# Antibody Fv variants against an AsnC family transcriptional regulator

The target is a transcriptional regulator of the AsnC family: MVVAYVMVKAASGDADRIREAIRDLDGVAEAHIVAGDMDFVVKVDVADPTDVKRVAADGVQAISGVEDTQTYIAMG

Starting Fv, with each chain numbered sequentially: VH: QVQLVQSGAEVKKPGSSVKVSCKASGYTFTSYWIHWVRQAPGQGLEWIGVIKINYGRLAYNQKFKGRATITADKSTSTAYMELSSLRSEDTAVYYCARKSPGYFSGDILLEVWGQGTLVTVSS VL: QIQLTQSPSSLSASVGDRVTITCSASSSSSYFYWYQQKPGKAPKAWIYKISNLESGVPSRFSGSGSGTDYTLTISSLQPEDFATYYCQQSESRLATFGGGTKVEIK

In silico complex, binder last:
């Protein structure tokens, strides 16, 4: 079991749509709109580290309006 | 390893309901989509519907909407499919399956299957 | 909802033959897959996203197609390829299976 947190930067606009799209992804446990330098925080809970990349890069990054992601794998 | 273990075979009378269980292990149950598929004897596969517990995600094949109810219990990591108003043509093996991890709910490759539950509807 | 028509519904062929199974969709679909099912067992994912073989699938299998028309091909049929093959499409949260093609060796 691997836990990761994905910070998401998006174009201004439809944050609710982007949050719901993130919540539909496999391996996403939580997704929240946040204030600060990033627009969303995403908790990812998957079986192995390759699934983290797929959720972050292939999943979240592919959502219309997502500009960038930064992924932090939990080490403890 | 990822496993789906289903409840045992059932014999039901027409007009009754059946509730099939699917216990998941080896992954974070609430964060993944679980699908239900059935197969009548000697016939093809028929998709019933899908659930993802986190944030209440559901969809049904229109053919079964109104008769099928898909639920889950996160405390026991168990998904359920209930079919009401049973008829003889509902006799089938019912499978639960987990789709491969992907980035969209529409990317539905069913990689891990339960062993199947035979439901026989006869008078 | 998209309907899938598989053809043929069954076929018999000899070991070594080239076998082609077709699947036609009522409208275009985003995702296409194939499953193999042997009697008494759950289906197995076989080919994903049109043409990619699942781990352990022999290279004699191939998939192709686009739009509404898709094929699964076995270049040289082997005895272990006796099974029923199903196409499947998906879009949004929904999936649909084809009617299946039973492949018999002989």
């Amino acid at each position: 079991m691997v836990v990761a947190y994905v910070m998401v930067k998006a174009a201004s606009g439809d944050a609710d749509r982007i949050r719901e799209a993130i919540r539909d992804l496999d391996g996403v446990a939580e997704a929240h709109i946040v204030a600060g330098d990033m627009d969303f925080v995403v908790k990812v809970d998957v079986a192995d580290p390759t699934d983290v990349k797929r959720v972050a890069a292939d999943g979240v990054q592919a959502i219309s309006g997502v500009e960038d992601t930064q992924t932090y794998i939990a080490m403890g | 390893q990822v496993q789906l273990v289903q409840s045992g075979a059932e014999v039901k009378k027409p007009g009754s309901s059946v509730k099939v269980s699917c216990k998941a292990s080896g992954y974070t149950f609430t964060s993944y989509w679980i699908h239900w598929v059935r197969q009548a004897p000697g016939q093809g596969l028929e998709w019933i519907g899908v659930i993802k517990i986190n944030y209440g995600r559901l969809a049904y094949n229109q053919k079964f909407k109104g008769r099928a109810t898909i639920t889950a219990d996160k405390s026991t990591s168990t998904a359920y499919m209930e079919l009401s108003s049973l008829r003889s043509e509902d006799t089938a093996v019912y499978y639960c399956a987990r789709k491969s991890p992907g980035y969209f709910s529409g990317d539905i490759l069913l990689e891990v299957w339960g062993q199947g539950t035979l439901v026989t509807v006869s008078s | 909802q998209i309907q899938l028509t598989q053809s043929p519904s069954s076929l018999s062929a000899s070991v070594g033959d080239r076998v082609t199974i077709t699947c036609s969709a009522s409208s275009s679909s985003s995702y296409f897959y194939w499953y193999q099912q042997k009697p008494g067992k759950a289906p197995k994912a076989w080919i994903y996203k049109i043409s990619n073989l699942e781990s352990g699938v022999p290279s004699r299998f191939s998939g192709s197609g686009s739009g509404t028309d898709y094929t699964l091909t076995i270049s040289s049929l082997q005895p272990e390829d006796f099974a029923t093959y199903y196409c499947q499409q998906s879009e949004s949260r929904l999936a649909t299976f084809g009617g299946g093609t039973k492949v018999e060796i002989k």

All structures and effects on binding are computed predictions that have not been tested by experiment.

Candidate 1. Heavy Lys99 to His, in CDR-H3, is expected to give a weaker binder than the starting design. The lysine lies against target Asp26 and forms a salt bridge with it, whereas the variant cannot be placed reliably. Shorter and mostly uncharged, histidine probably cannot replace that pairing. The starting design remains the incumbent.

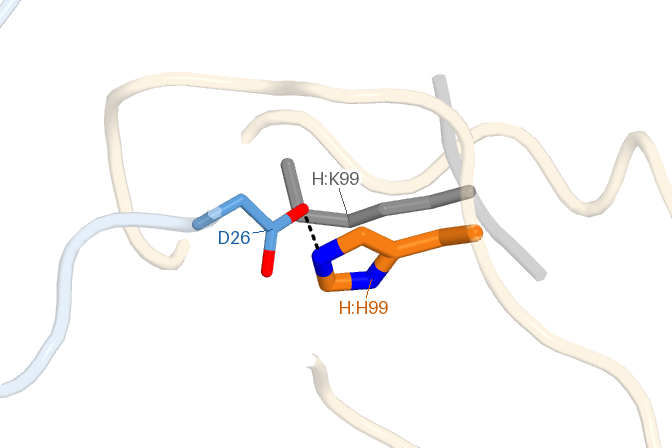
Heavy Lys99 to His beside target Asp26, with the old side chain in gray, the new one in orange and the target in blue. These views use one predicted model apiece and draw its polar contacts as dashes; the text follows the consensus of the predictions, so the two can differ.

Candidate 2. Heavy Pro101 to Glu, in CDR-H3, leaves predicted binding about the same. Proline only grazes target Asp26, Asp51 and Arg54, so there may be little to lose. Glutamate brings a like charge near Asp51 without evident net cost, and is not adopted.

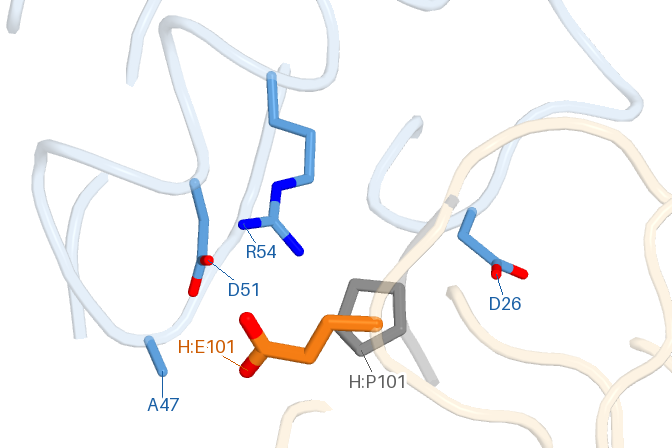
Heavy Pro101 to Glu, with target Asp26, Asp51 and Arg54.

Candidate 3. For heavy Tyr55 to Ala, in CDR-H2, the predicted effect is negative. Tyrosine rests against target Arg23 and Glu30 and hydrogen-bonds to the backbone of target Ala31. Alanine has neither ring nor hydroxyl, which may explain why the modeled complex becomes uncertain. Tyrosine stays.

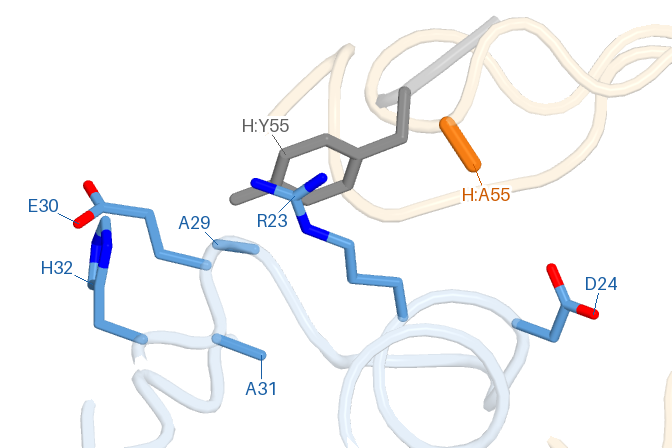
Heavy Tyr55 to Ala, with target Arg23, Glu30 and Ala31.

Candidate 4. With heavy Ser31 to Phe and heavy Trp33 to Ser, both in CDR-H1, the Fv is expected to be a stronger binder and becomes the incumbent. Phenylalanine keeps the backbone hydrogen bond and contact with target Gly27 while extending over target Val28, Ala29 and Asp45. Tryptophan's packing and hydrogen bond at target Asp24 give way to bonds from serine's backbone and hydroxyl to target Asp26. Nearby, heavy Tyr32 gains a bond to the Asp45 backbone, heavy Asn54 loses its bond to Ala29, and heavy Lys52 trades bonds to the target backbone for contact with Asp24 and a salt bridge to Asp26. Broader packing and fuller bonding of Asp26 may both help, but neither substitution can be credited alone.

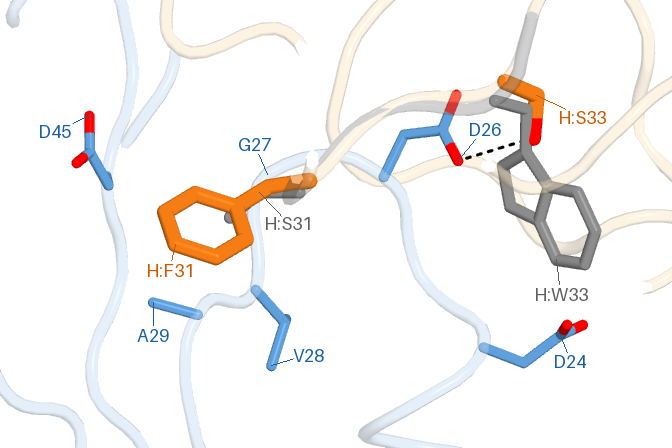
Heavy Ser31 to Phe and Trp33 to Ser, with target Asp24, Asp26, Gly27, Val28, Ala29 and Asp45.

Candidate 5. Heavy Gly102 to Val, in CDR-H3, has a strongly negative predicted effect and is rejected. Glycine shares a backbone-to-backbone hydrogen bond with target Asp26, while the valine variant finds no dependable fit. So close an approach probably leaves little room for a side chain, or needs a conformation that favors glycine.

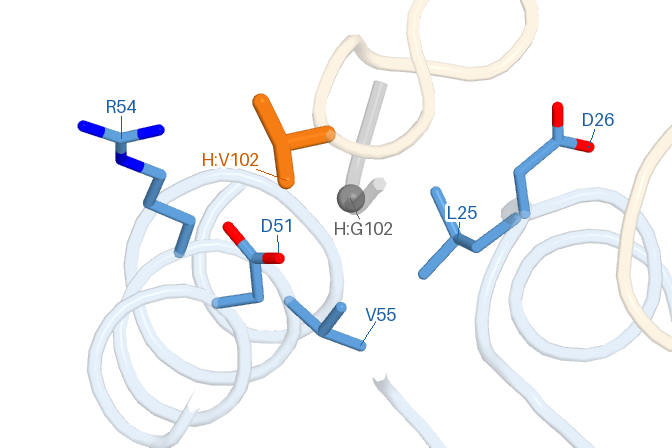
Heavy Gly102 to Val, with target Leu25, Asp26, Arg54 and Val55.

Candidate 6. A much stronger binder is expected from heavy Phe104 to Ser, in CDR-H3, making this the new incumbent. Phenylalanine lies against target Ala21, Leu25 and Ile63, whereas serine merely brushes target Asp24 and Leu25. These contacts do not explain the gain, though a smaller residue might let the loop settle more easily.

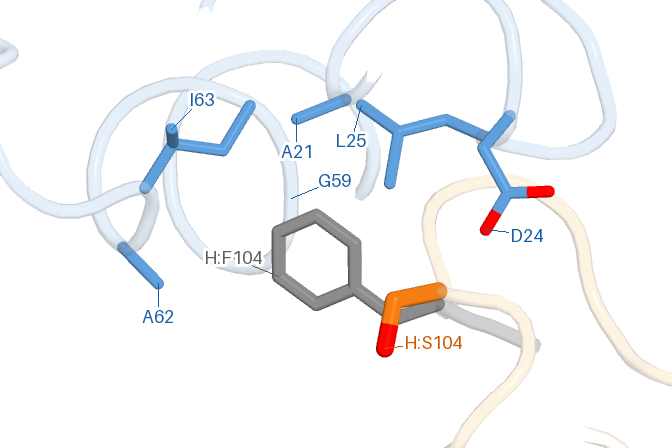
Heavy Phe104 to Ser, with target Ala21, Asp24, Leu25 and Ile63.

Candidate 7. Heavy Ser33 to Arg is expected to yield a weaker binder, so serine is kept. Arginine preserves the backbone bond to target Asp26, bonds to the backbone of target Asp24 and forms salt bridges with both. Attractive as these look, the serine hydroxyl's bond to Asp26 is gone, and a small polar residue may simply fit this site better.

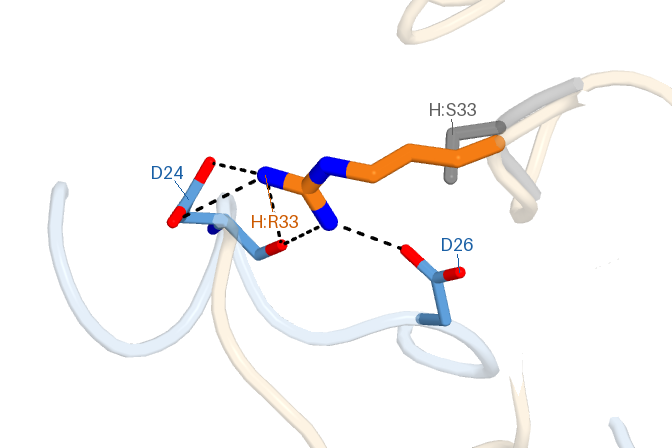
Heavy Ser33 to Arg, with target Asp24 and Asp26.

Candidate 8. The predicted effect of heavy Tyr55 to Asp is strongly negative, and the incumbent stands. Contact with target Arg23 almost vanishes, and heavy Phe31 loses its packing against target Gly27 and Val28, although heavy Lys99 gains a salt bridge to target Asp26. As with alanine, losing the ring probably matters, and a negative charge near an acidic surface may add to the cost.

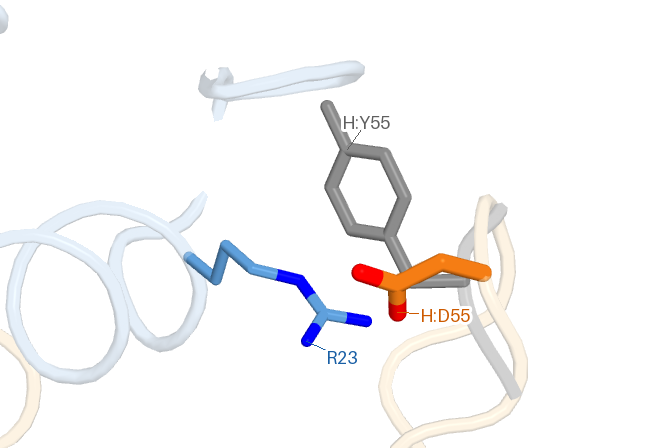
Heavy Tyr55 to Asp beside target Arg23, with the old binder laid onto the new pose.

Candidate 9. Heavy Lys52 to Glu, in CDR-H2, is expected to make a much weaker binder. Lysine contacts target Asp24 and pairs with the charge of target Asp26. Glutamate would presumably repel both, consistent with the lack of a reliably modeled complex. Lysine is retained.

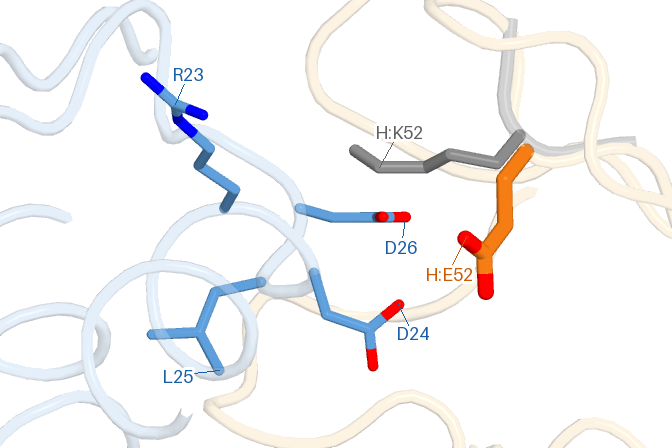
Heavy Lys52 to Glu near target Asp24 and Asp26, with the variant laid onto the earlier design's pose.

Candidate 10. For heavy Tyr32 to Glu, in CDR-H1, the predicted effect is strongly negative. Tyrosine covers target Asp26 and Gly27 and hydrogen-bonds to the backbone of target Asp45. With glutamate the placement is uncertain, plausibly because the ring is lost and another carboxylate arrives among acidic residues. The incumbent is unchanged.

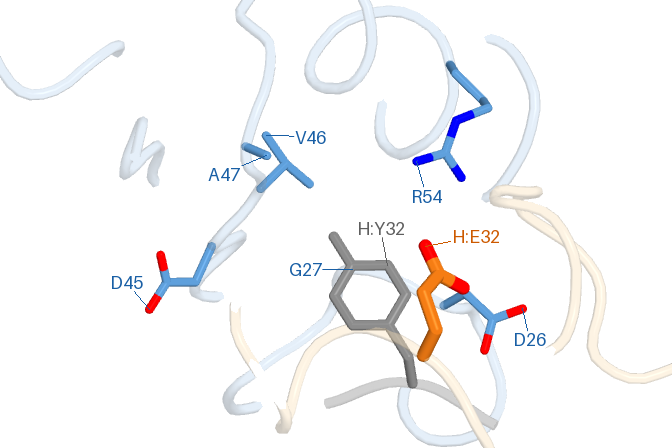
Heavy Tyr32 to Glu, with target Asp26, Gly27 and Asp45.

Candidate 11. Combining heavy Tyr27 to Thr, in CDR-H1, with heavy Gly102 to Met is expected to give a much weaker binder, and neither is kept. Tyrosine only skims target Met1 and Ala47, while glycine bonds to the backbone of target Asp26. The variant has no convincing binding geometry. The valine result casts suspicion on methionine, but the two effects are not separated here.

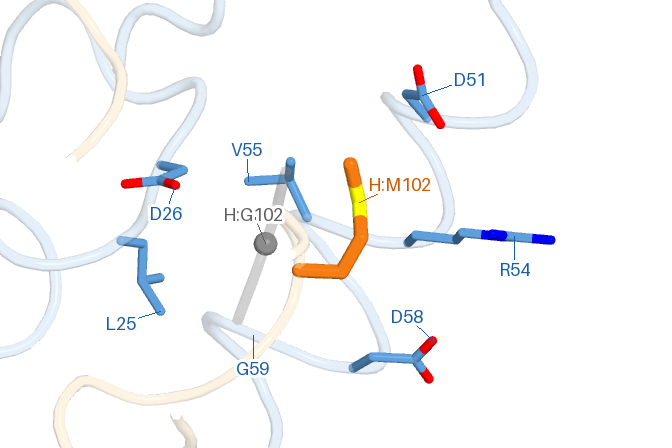
Heavy Gly102 to Met, with target Leu25, Asp26, Arg54 and Val55.

Candidate 12. Heavy Tyr55 to Lys and heavy Ser105 to Lys, in CDR-H2 and CDR-H3, together have a negative predicted effect and are dropped. The first exchanges packing against target Arg23 for a salt bridge to target Glu20. The second gives up serine's backbone and side-chain hydrogen bonds to target Asp24, leaving a glancing contact. The new charge pair apparently fails to repay these losses, though each substitution's share is unknown.

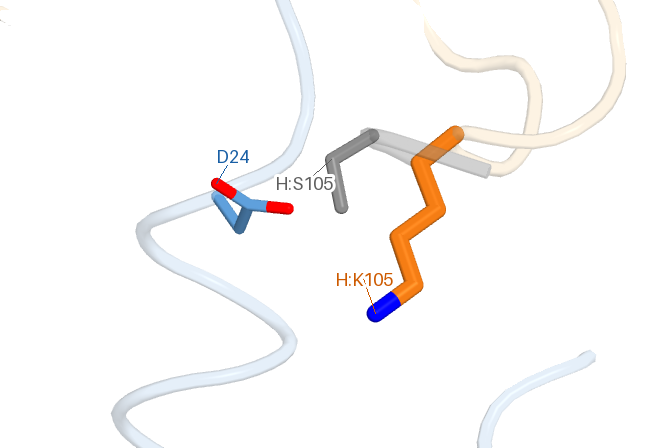
Heavy Ser105 to Lys beside target Asp24.

Candidate 13. Heavy Ser100 to Pro, in CDR-H3, has a positive predicted effect and enters the incumbent. Proline stays against target Arg54 but loses serine's hydrogen bond to it. Heavy Thr28 gains packing against target Asp45, while heavy Lys99 and Tyr103 lose theirs against target Asp26 and Arg54, respectively. The contacts offer no clear explanation, but proline may stiffen the loop in a suitable shape.

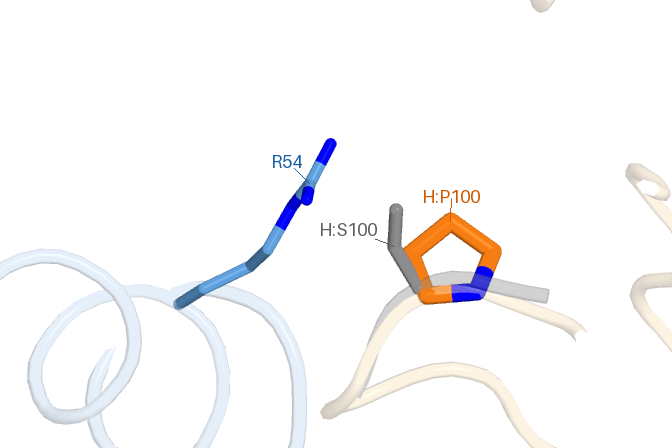
Heavy Ser100 to Pro beside target Arg54.

Candidate 14. With heavy Pro101 to His, the Fv is expected to be a much weaker binder, so proline remains. In this incumbent it sits against target Val46 and Asp51. Histidine keeps both contacts and adds a hydrogen bond to Asp51, but heavy Pro100 loses its packing against target Arg54. Since glutamate is tolerated in the starting design, the penalty may reflect histidine's bulky ring or a loop that now fits more closely.

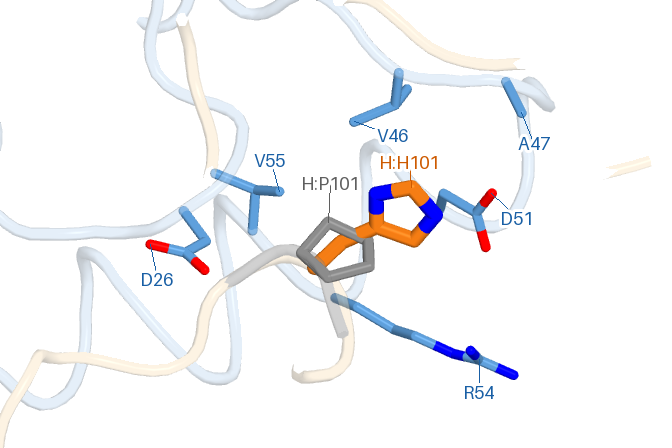
Heavy Pro101 to His, with target Val46, Asp51 and Arg54.

Candidate 15. Heavy Thr28 to Tyr with heavy Phe31 to Ile, both in CDR-H1, is predicted to be roughly neutral, and the incumbent holds. Tyrosine keeps threonine's contact with target Asp45 but not its hydrogen bond. Isoleucine reproduces phenylalanine's contacts with target Gly27, Val28, Ala29 and Asp45, suggesting that this patch does not require an aromatic ring.

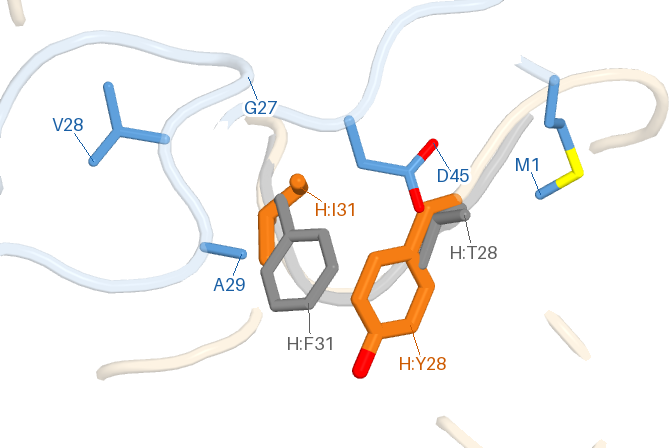
Heavy Thr28 to Tyr and Phe31 to Ile, with target Gly27, Val28, Ala29 and Asp45.

Candidate 16. Little change in binding is expected from heavy Phe31 to Tyr with heavy Arg57 to Ile, and neither is carried forward. Tyrosine preserves phenylalanine's contacts. In CDR-H2, isoleucine forfeits the salt bridge to target Asp24 and makes no lasting contact. Light Arg93 forms its own bridge to Asp24 and heavy Tyr55 gains a hydrogen bond to target Arg23, which may compensate.

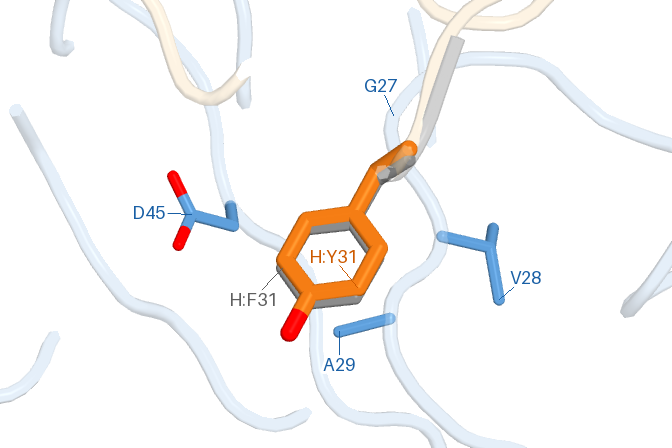
Heavy Phe31 to Tyr, with target Gly27, Val28, Ala29 and Asp45.

Candidate 13 ranks highest in the series and is expected to be a much stronger binder than the starting design. It carries heavy Ser31 to Phe, Trp33 to Ser, Ser100 to Pro and Phe104 to Ser, and its interface is modeled with confidence.

Final sequence: VH: QVQLVQSGAEVKKPGSSVKVSCKASGYTFTFYSIHWVRQAPGQGLEWIGVIKINYGRLAYNQKFKGRATITADKSTSTAYMELSSLRSEDTAVYYCARKPPGYSSGDILLEVWGQGTLVTVSS VL: QIQLTQSPSSLSASVGDRVTITCSASSSSSYFYWYQQKPGKAPKAWIYKISNLESGVPSRFSGSGSGTDYTLTISSLQPEDFATYYCQQSESRLATFGGGTKVEIK

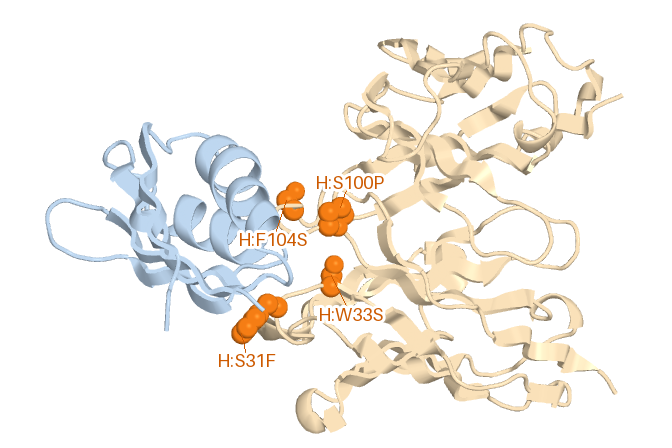
The whole final complex, with the target in pale blue, the binder in pale orange and side chains that differ from the start as orange spheres.

The predictions favor a binder whose heavy chain surrounds the target stretch from Arg23 to Ala29, centered on Asp26. That aspartate is best served by a positive charge at heavy 52, a small hydroxyl side chain at heavy 33, and backbone bonds from heavy Gly102 and Tyr103. Heavy Ser105 and Arg57 engage target Asp24, although the arginine appears replaceable. Lysine is preferred to histidine at heavy 99, at least in the starting design.

Around this polar center, the models favor tyrosines at heavy 32 and 55, a sizable hydrophobic or aromatic residue at heavy 31, and serine over phenylalanine at heavy 104. Prolines at heavy 100 and 101 suit the target patch of Val46, Asp51 and Arg54. The predictions argue against acidic residues at heavy 32, 52 and 55, replacement of heavy Gly102, arginine at heavy 33 and histidine at heavy 101, even where the substitution adds a salt bridge or hydrogen bond.